The surface this binder covers on a bacterial DUF2283 domain-containing protein is a spread of β-strands and their adjoining loops. Greasy isoleucine and leucine side chains lie there among histidines, a glutamine and many acidic residues.

The target sequence: MKLMYDKDEDILTIELSPEAPIDHAEQSGSVIVHLSPKGEPVLLEILDASEFLSSVREVVLRGEKGLAVA

The starting minibinder, 93 residues long: SLIFEIAVELMRQAVVASGGKDPQQIRMYNRSAELLQELEEVQASNLPGATKREKIRKLSQSLALVFRRFYYLYSPYFADTPEVRLARRELLN

Predicted structure:
Amino acid sequence: MKLMYDKDEDILTIELSPEAPIDHAEQSGSVIVHLSPKGEPVLLEILDASEFLSSVREVVLRGEKGLAVA
Amino acid sequence: SLIFEIAVELMRQAVVASGGKDPQQIRMYNRSAELLQELEEVQASNLPGATKREKIRKLSQSLALVFRRFYYLYSPYFADTPEVRLARRELLN
């Protein structure tokens, strides 16, 4: 698993199965998943990644349930 | 730069083919057009050679990634043309 962050675009890329070909992508909110013909996740792109990472850090620091962010 | 000019135009055509009303498609197309303009400005600039080459590399990578993202999200709106096949071959691995 390889993580790459584009500071200028604020996009975090997570390579899950980079050897597999991409057939299509689907989006849920700020997360775009690229899928193989078999439906396996190839890579993720997280848009507005700084907001996402801020939320993750808050949860980790508190050690409790997630925070509701606006 | 010719391949990126083609890619940006293909994205514009896909936005039109989808009805021209999806804000995310429009934002991605607009971003690709901004990156292309930046690339052209860097190419025409007086920047030192190593700095110029690095900026061209980064902008080209960003353009390729915007095209890949857009293509796999919205592929039904791309016609099966030689230009689309070329852009797929050159930019999608």
């Amino acid at each position: 698993m390889k993580l790459m962050y584009d500071k200028d675009e604020d996009i975090l890329t997570i390579e899950l199965s980079p050897e597999a070909p991409i057939d299509h992508a689907e989006q849920s909110g700020s997360v775009i998943v690229h899928l193989s013909p078999k439906g396996e996740p190839v890579l993720l792109e997280i848009l507005d990644a700084s907001e996402f990472l801020s939320s993750v850090r808050e949860v980790v620091l508190r050690g409790e349930k997630g925070l509701a962010v606006a | 730069s010719l391949i990126f000019e083609i890619a940006v135009e293909l994205m514009r055509q896909a936005v039109v083919a989808s009805g021209g009303k999806d804000p995310q498609q429009i934002r991605m197309y607009n971003r690709s057009a901004e990156l292309l303009q930046e690339l052209e400005e860097v190419q025409a600039s007086n920047l030192p050679g190593a700095t110029k080459r690095e900026k061209i590399r980064k902008l080209s990578q960003s353009l390729a990634l915007v095209f890949r993202r857009f293509y796999y999200l919205y592929s039904p709106y791309f016609a099966d043309t030689p230009e689309v096949r070329l852009a797929r071959r050159e930019l999608l691995n």

The binder meets this surface with its second and third helices. Every structure here is predicted, and every verdict on binding is computed from those models rather than measured.

What does Y74S do, given that the binder's Tyr74, on helix 3, has no consistent contact with the target? The variant ranks far lower than the start and cannot be placed reliably on the target. The contacts don't explain this; perhaps the tyrosine supports the binder's own structure.

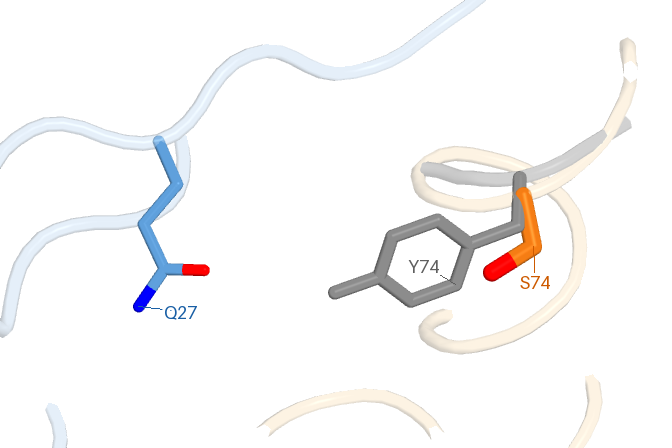
Y74S overlaid on the earlier pose near target Gln27, with the old side chain gray, the new one orange and the target's residues blue. Here and below, any dashes link polar atoms that lie close in one sampled model; the discussion ignores those that don't recur across predictions.

On helix 2, Met28 only brushes the target's Ile32, so how does M28V fare? Predicted affinity is far lower, and no convincing binding arrangement emerges. Valine is short and branches close to the backbone, which may cost both reach and helix stability.

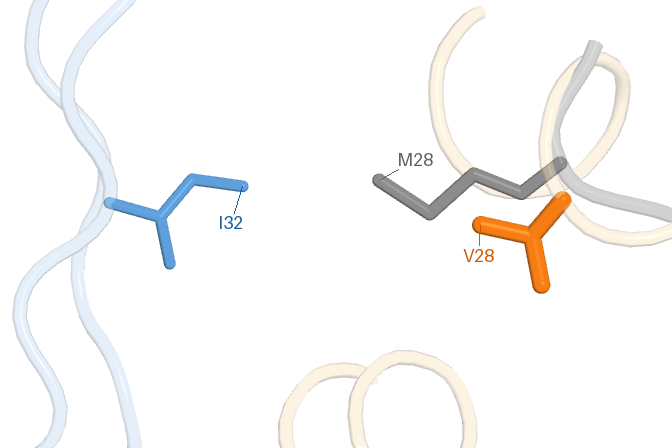
M28V overlaid on the earlier pose, beside target Ile32.

Gln24, on the same helix, hydrogen-bonds to the target's Gln27. What happens when Q24N shortens it by a carbon? This variant ranks higher and becomes the running best. Asn24 keeps the hydrogen bond, and the binder's Leu73 now also rests against Gln27, suggesting that the shorter amide allows a snugger fit.

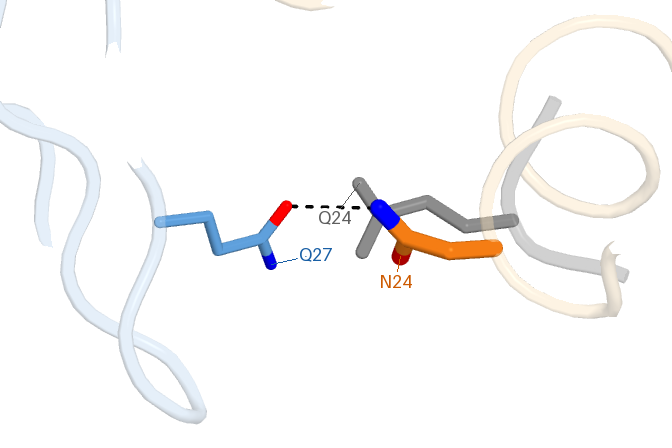
Q24N with target Gln27.

Arg31 on helix 2 forms a salt bridge with the target's Glu9. Can lysine do that job, in R31K? The variant is expected to be a much weaker binder than the running best. Lys31 still pairs with Glu9, so the contacts leave the loss unexplained, though arginine's broad, flat end may offer better hydrogen-bonding geometry.

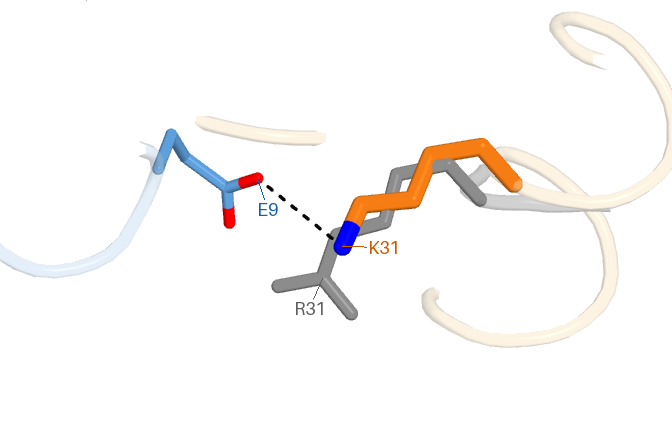
R31K with target Glu9.

What about K58A/L73Y on helix 3, where Lys58 makes a salt bridge to the target's Asp8 and Leu73 nestles against its Ala25, Glu26, Gln27 and Ile32? The pair ranks far lower, with no dependable placement on the target. Alanine cannot keep the salt bridge and tyrosine may be too bulky, but the two effects cannot be separated.

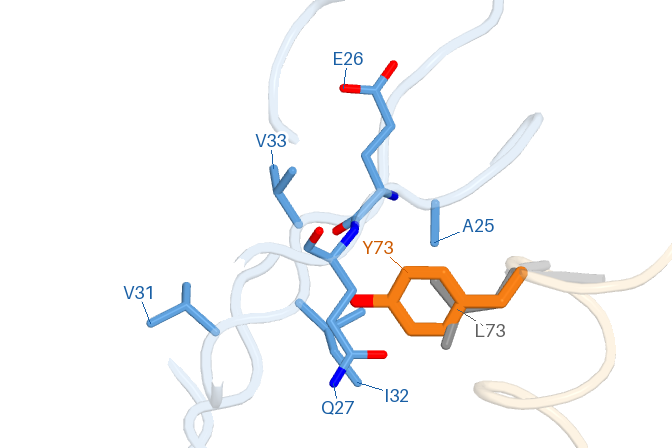
L73Y overlaid on the earlier pose, among target residues including Ala25, Glu26, Gln27 and Ile32.

How does that patch under Leu73 respond to something smaller and more polar, in L73T? The mutation is predicted to impair binding severely. Thr73 only grazes the target's Ala25, Gln27 and Ile32, and the binder's Tyr72 loses its packing against Ala25. The hydrogen bond to Gln27 passes from the binder's Asn24 to its Tyr74. Leucine's nonpolar bulk probably keeps this region seated.

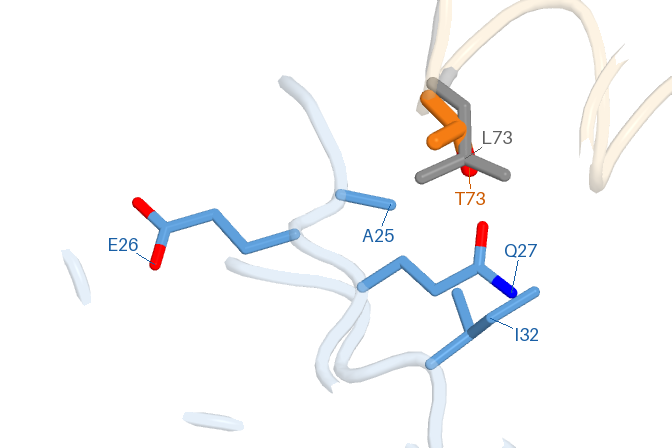
L73T with target Ala25, Glu26, Gln27 and Ile32.

Arg69 on helix 3 lies against the target's Ile32 and Glu45, forming a salt bridge with the latter. Where does R69Y rank? Far below the running best, and its position on the target is uncertain. The likely trouble is that a rigid, neutral ring cannot complement the glutamate's charge.

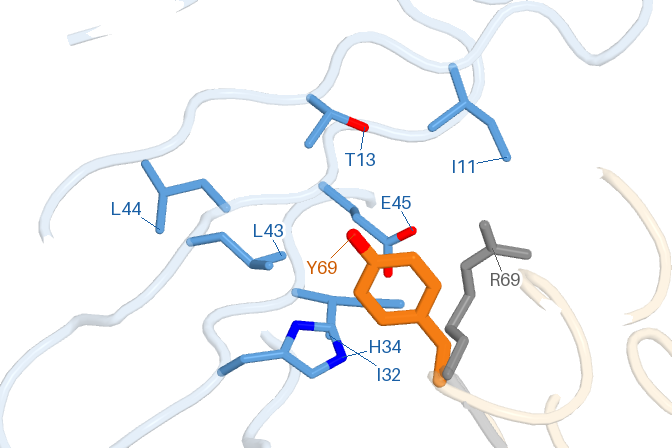
R69Y overlaid on the earlier pose, with target residues including Ile32, His34, Leu43 and Glu45.

The binder's Asn24 hydrogen-bonds to the target's Gln27, which Tyr74 just reaches in the running best. What follows from N24T/Y74F? Predicted affinity is much lower. The binder shifts on the target, Thr24 makes only glancing contact with Gln27, and Phe74 has no lasting partner. The lost hydrogen bond may be responsible, or the loss of tyrosine's phenolic hydroxyl, which Y74S also removes.

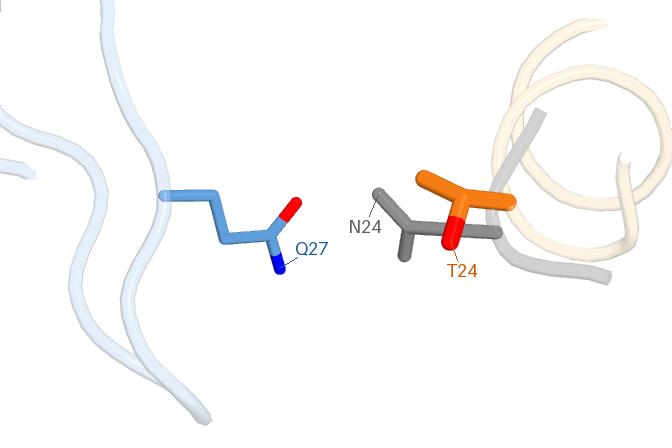
N24T with target Gln27.

Ser75 on helix 3 has no regular partner on the target, so what does S75K bring? It is predicted to improve binding, and joins Q24N in the running best. Lys75 forms a salt bridge with the target's Asp23 and a hydrogen bond to that residue's backbone. A long, positive side chain apparently reaches an acidic site that serine cannot.

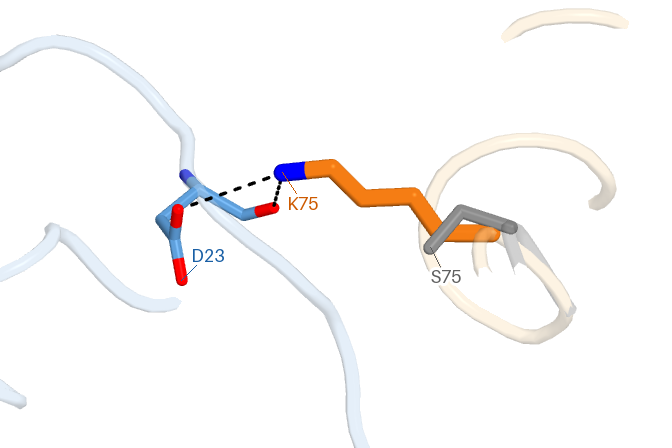
S75K with target Asp23.

Arg57, on the same helix, also lacks a steady partner. How does R57F compare? It ranks about level with the running best and is not kept. Phe57 stays clear of the target as well. The neighboring Lys58 loses its salt bridge to the target's Asp8, which suggests that this bridge contributes little.

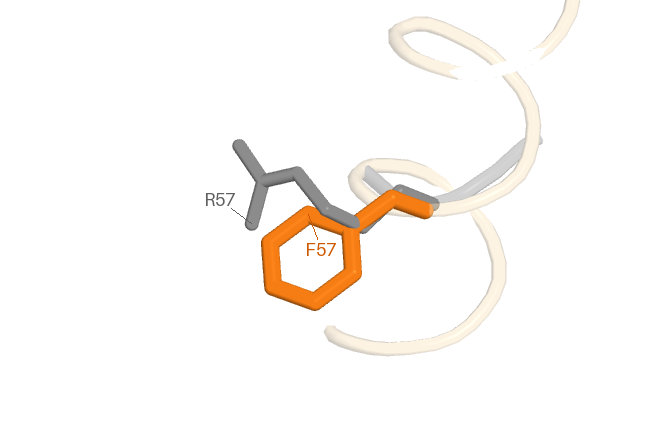
R57F, with no target residue near enough to draw.

What if R69L puts leucine where the binder's arginine meets the target's Ile32 and Glu45? A far weaker binder is expected, and the model gives no trustworthy complex. Leucine might suit Ile32, but like tyrosine it offers Glu45 no countercharge. Both replacements point to the salt bridge as the likely requirement.

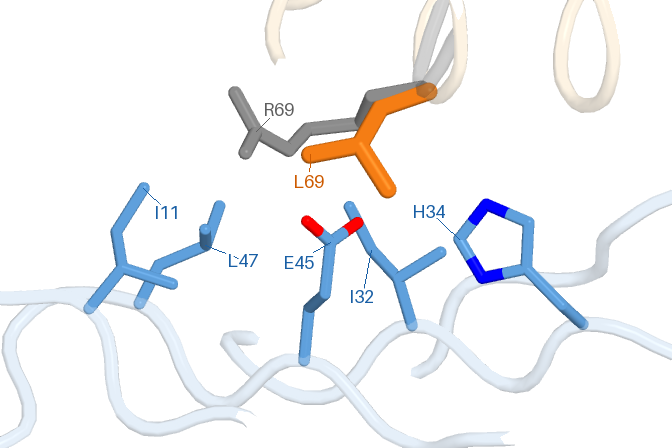
R69L overlaid on the earlier pose, with target Ile11, Ile32, His34, Glu45 and Leu47.

Tyr72 on helix 3 sits against the target's Ile22, Asp23, His24, Ala25 and His34, and its backbone hydrogen-bonds to that of Ala25. What comes of Y72F/L73K, which also changes the leucine covering the target's Ala25 through Gln27 and Ile32? The variant ranks far lower and has no well-defined position on the target. A charge on that partly greasy patch is a plausible cause, but the missing hydroxyl at position 72 may matter too.

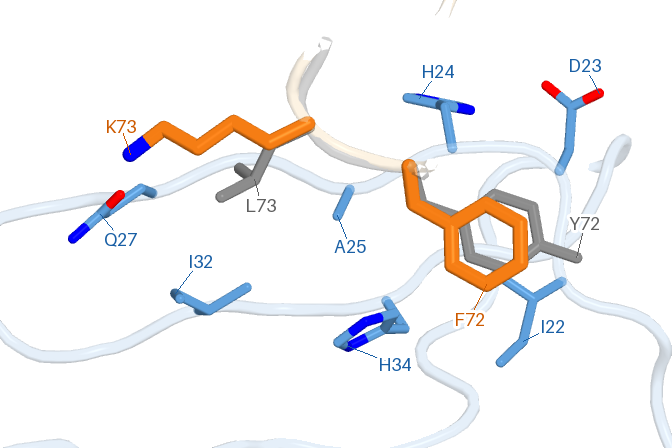
Y72F/L73K overlaid on the earlier pose, with target residues including Ile22, His24, Ala25, Ile32 and His34.

Does it matter which positive residue faces the target's Asp8, as K58R replaces the binder's salt-bridging lysine? Predicted affinity is essentially unchanged, and the running best keeps Lys58. Arg58 makes the same bridge, so the two seem interchangeable here, unlike at position 31.

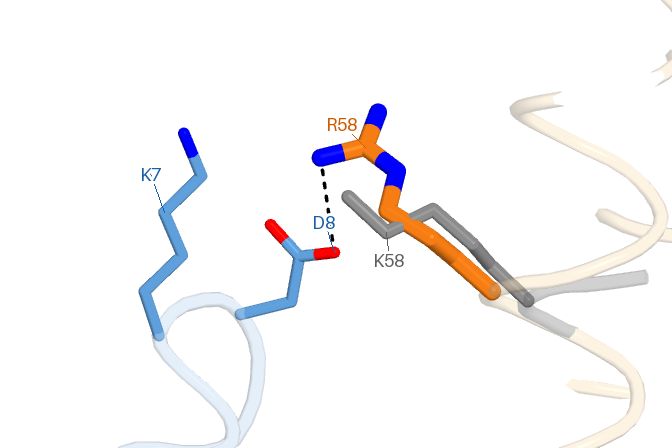
K58R with target Lys7 and Asp8.

The binder's Met28 now skims the target's Gln27 and Ile32, while Val66 on helix 3 has no persistent contact. How does M28H/V66A turn out? It is expected to be a stronger binder, and both mutations enter the running best. His28 hydrogen-bonds to Gln27, while Asn24 gives up that bond and leans against Gln27 instead. The binder's Leu35 gains contact with the target's Glu9, and Arg69 keeps its salt bridge to the target's Glu45 but no longer packs against it. Ala66 stays off the target, yet alanine favors helices and could help indirectly, so neither mutation earns the credit alone.

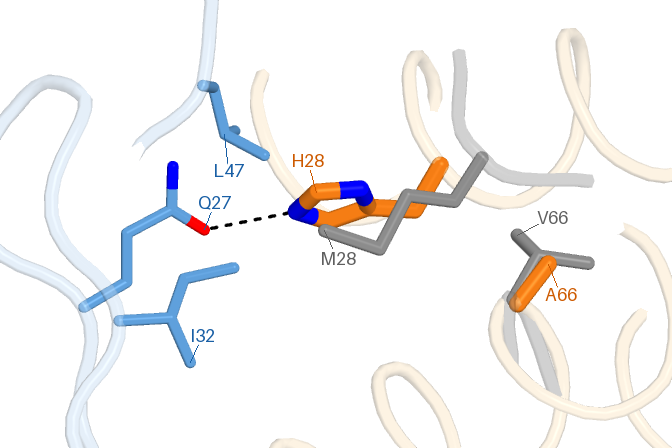
M28H/V66A with target Gln27, Ile32 and Leu47.

And S60A, at another helix 3 position with no settled target contact? The ranking hardly moves, and Ser60 stays. Ala60 does not engage the target either, so the interface is probably indifferent to which small residue sits here.

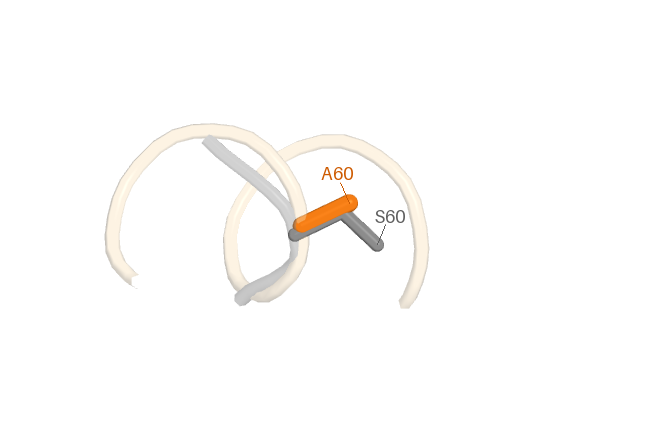
S60A, with no target residue close enough to show.

In the running best, Lys58 lightly touches the target's Asp8, and Ser62, a turn further along helix 3, just meets its Asp6 and Glu9. What is the effect of K58Q/S62R? Predicted affinity stays about the same, and the pair is not carried forward. Gln58 loses touch with the target, while Arg62 lies along Asp6, Asp8 and Glu9 and forms salt bridges with the aspartates. Such bridges may barely repay the cost of shedding water, or the mutations may offset each other.

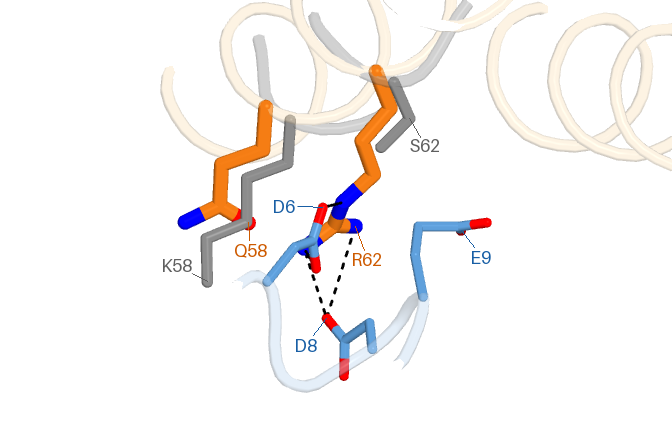
K58Q/S62R with target Asp6, Asp8 and Glu9.

The best design overall is Q24N/M28H/V66A/S75K, which ranks far higher than the start and has a confidently predicted interface.

Its sequence: SLIFEIAVELMRQAVVASGGKDPNQIRHYNRSAELLQELEEVQASNLPGATKREKIRKLSQSLALAFRRFYYLYKPYFADTPEVRLARRELLN

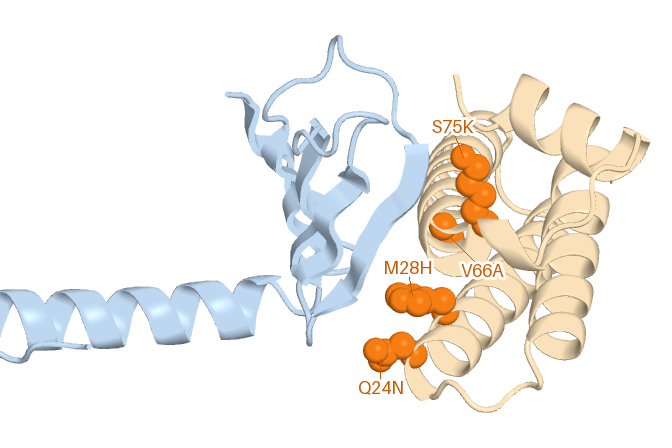
The whole final complex, with the target pale blue, the binder pale orange and the side chains that differ from the start as orange spheres.

So what does this target want from a binder? On helix 3, the predictions favor a nonpolar and aromatic center flanked by positive charge. Tyr72 lies over the target's Ile22 through His24 and His34, with a backbone hydrogen bond to its Ala25, and Leu73 covers its Ala25 through Gln27 and Ile32. Arg68 and Arg69 pair with the target's Glu45 while resting on its Leu43 and Ile32, respectively, and Lys75 reaches its Asp23. On helix 2, they favor Asn24 and His28 (tested only alongside Ala66) around the target's Gln27, with Arg31 and Leu35 at its Glu9.

Binder positions 57, 58, 60 and 62 show some tolerance but no predicted gain. The models argue against removing the charge at 69, replacing leucine with threonine at 73, or using lysine at 31, valine at 28 or serine at 74. Tyrosine or lysine at 73 also looks unfavorable, although each is seen only in company with another mutation.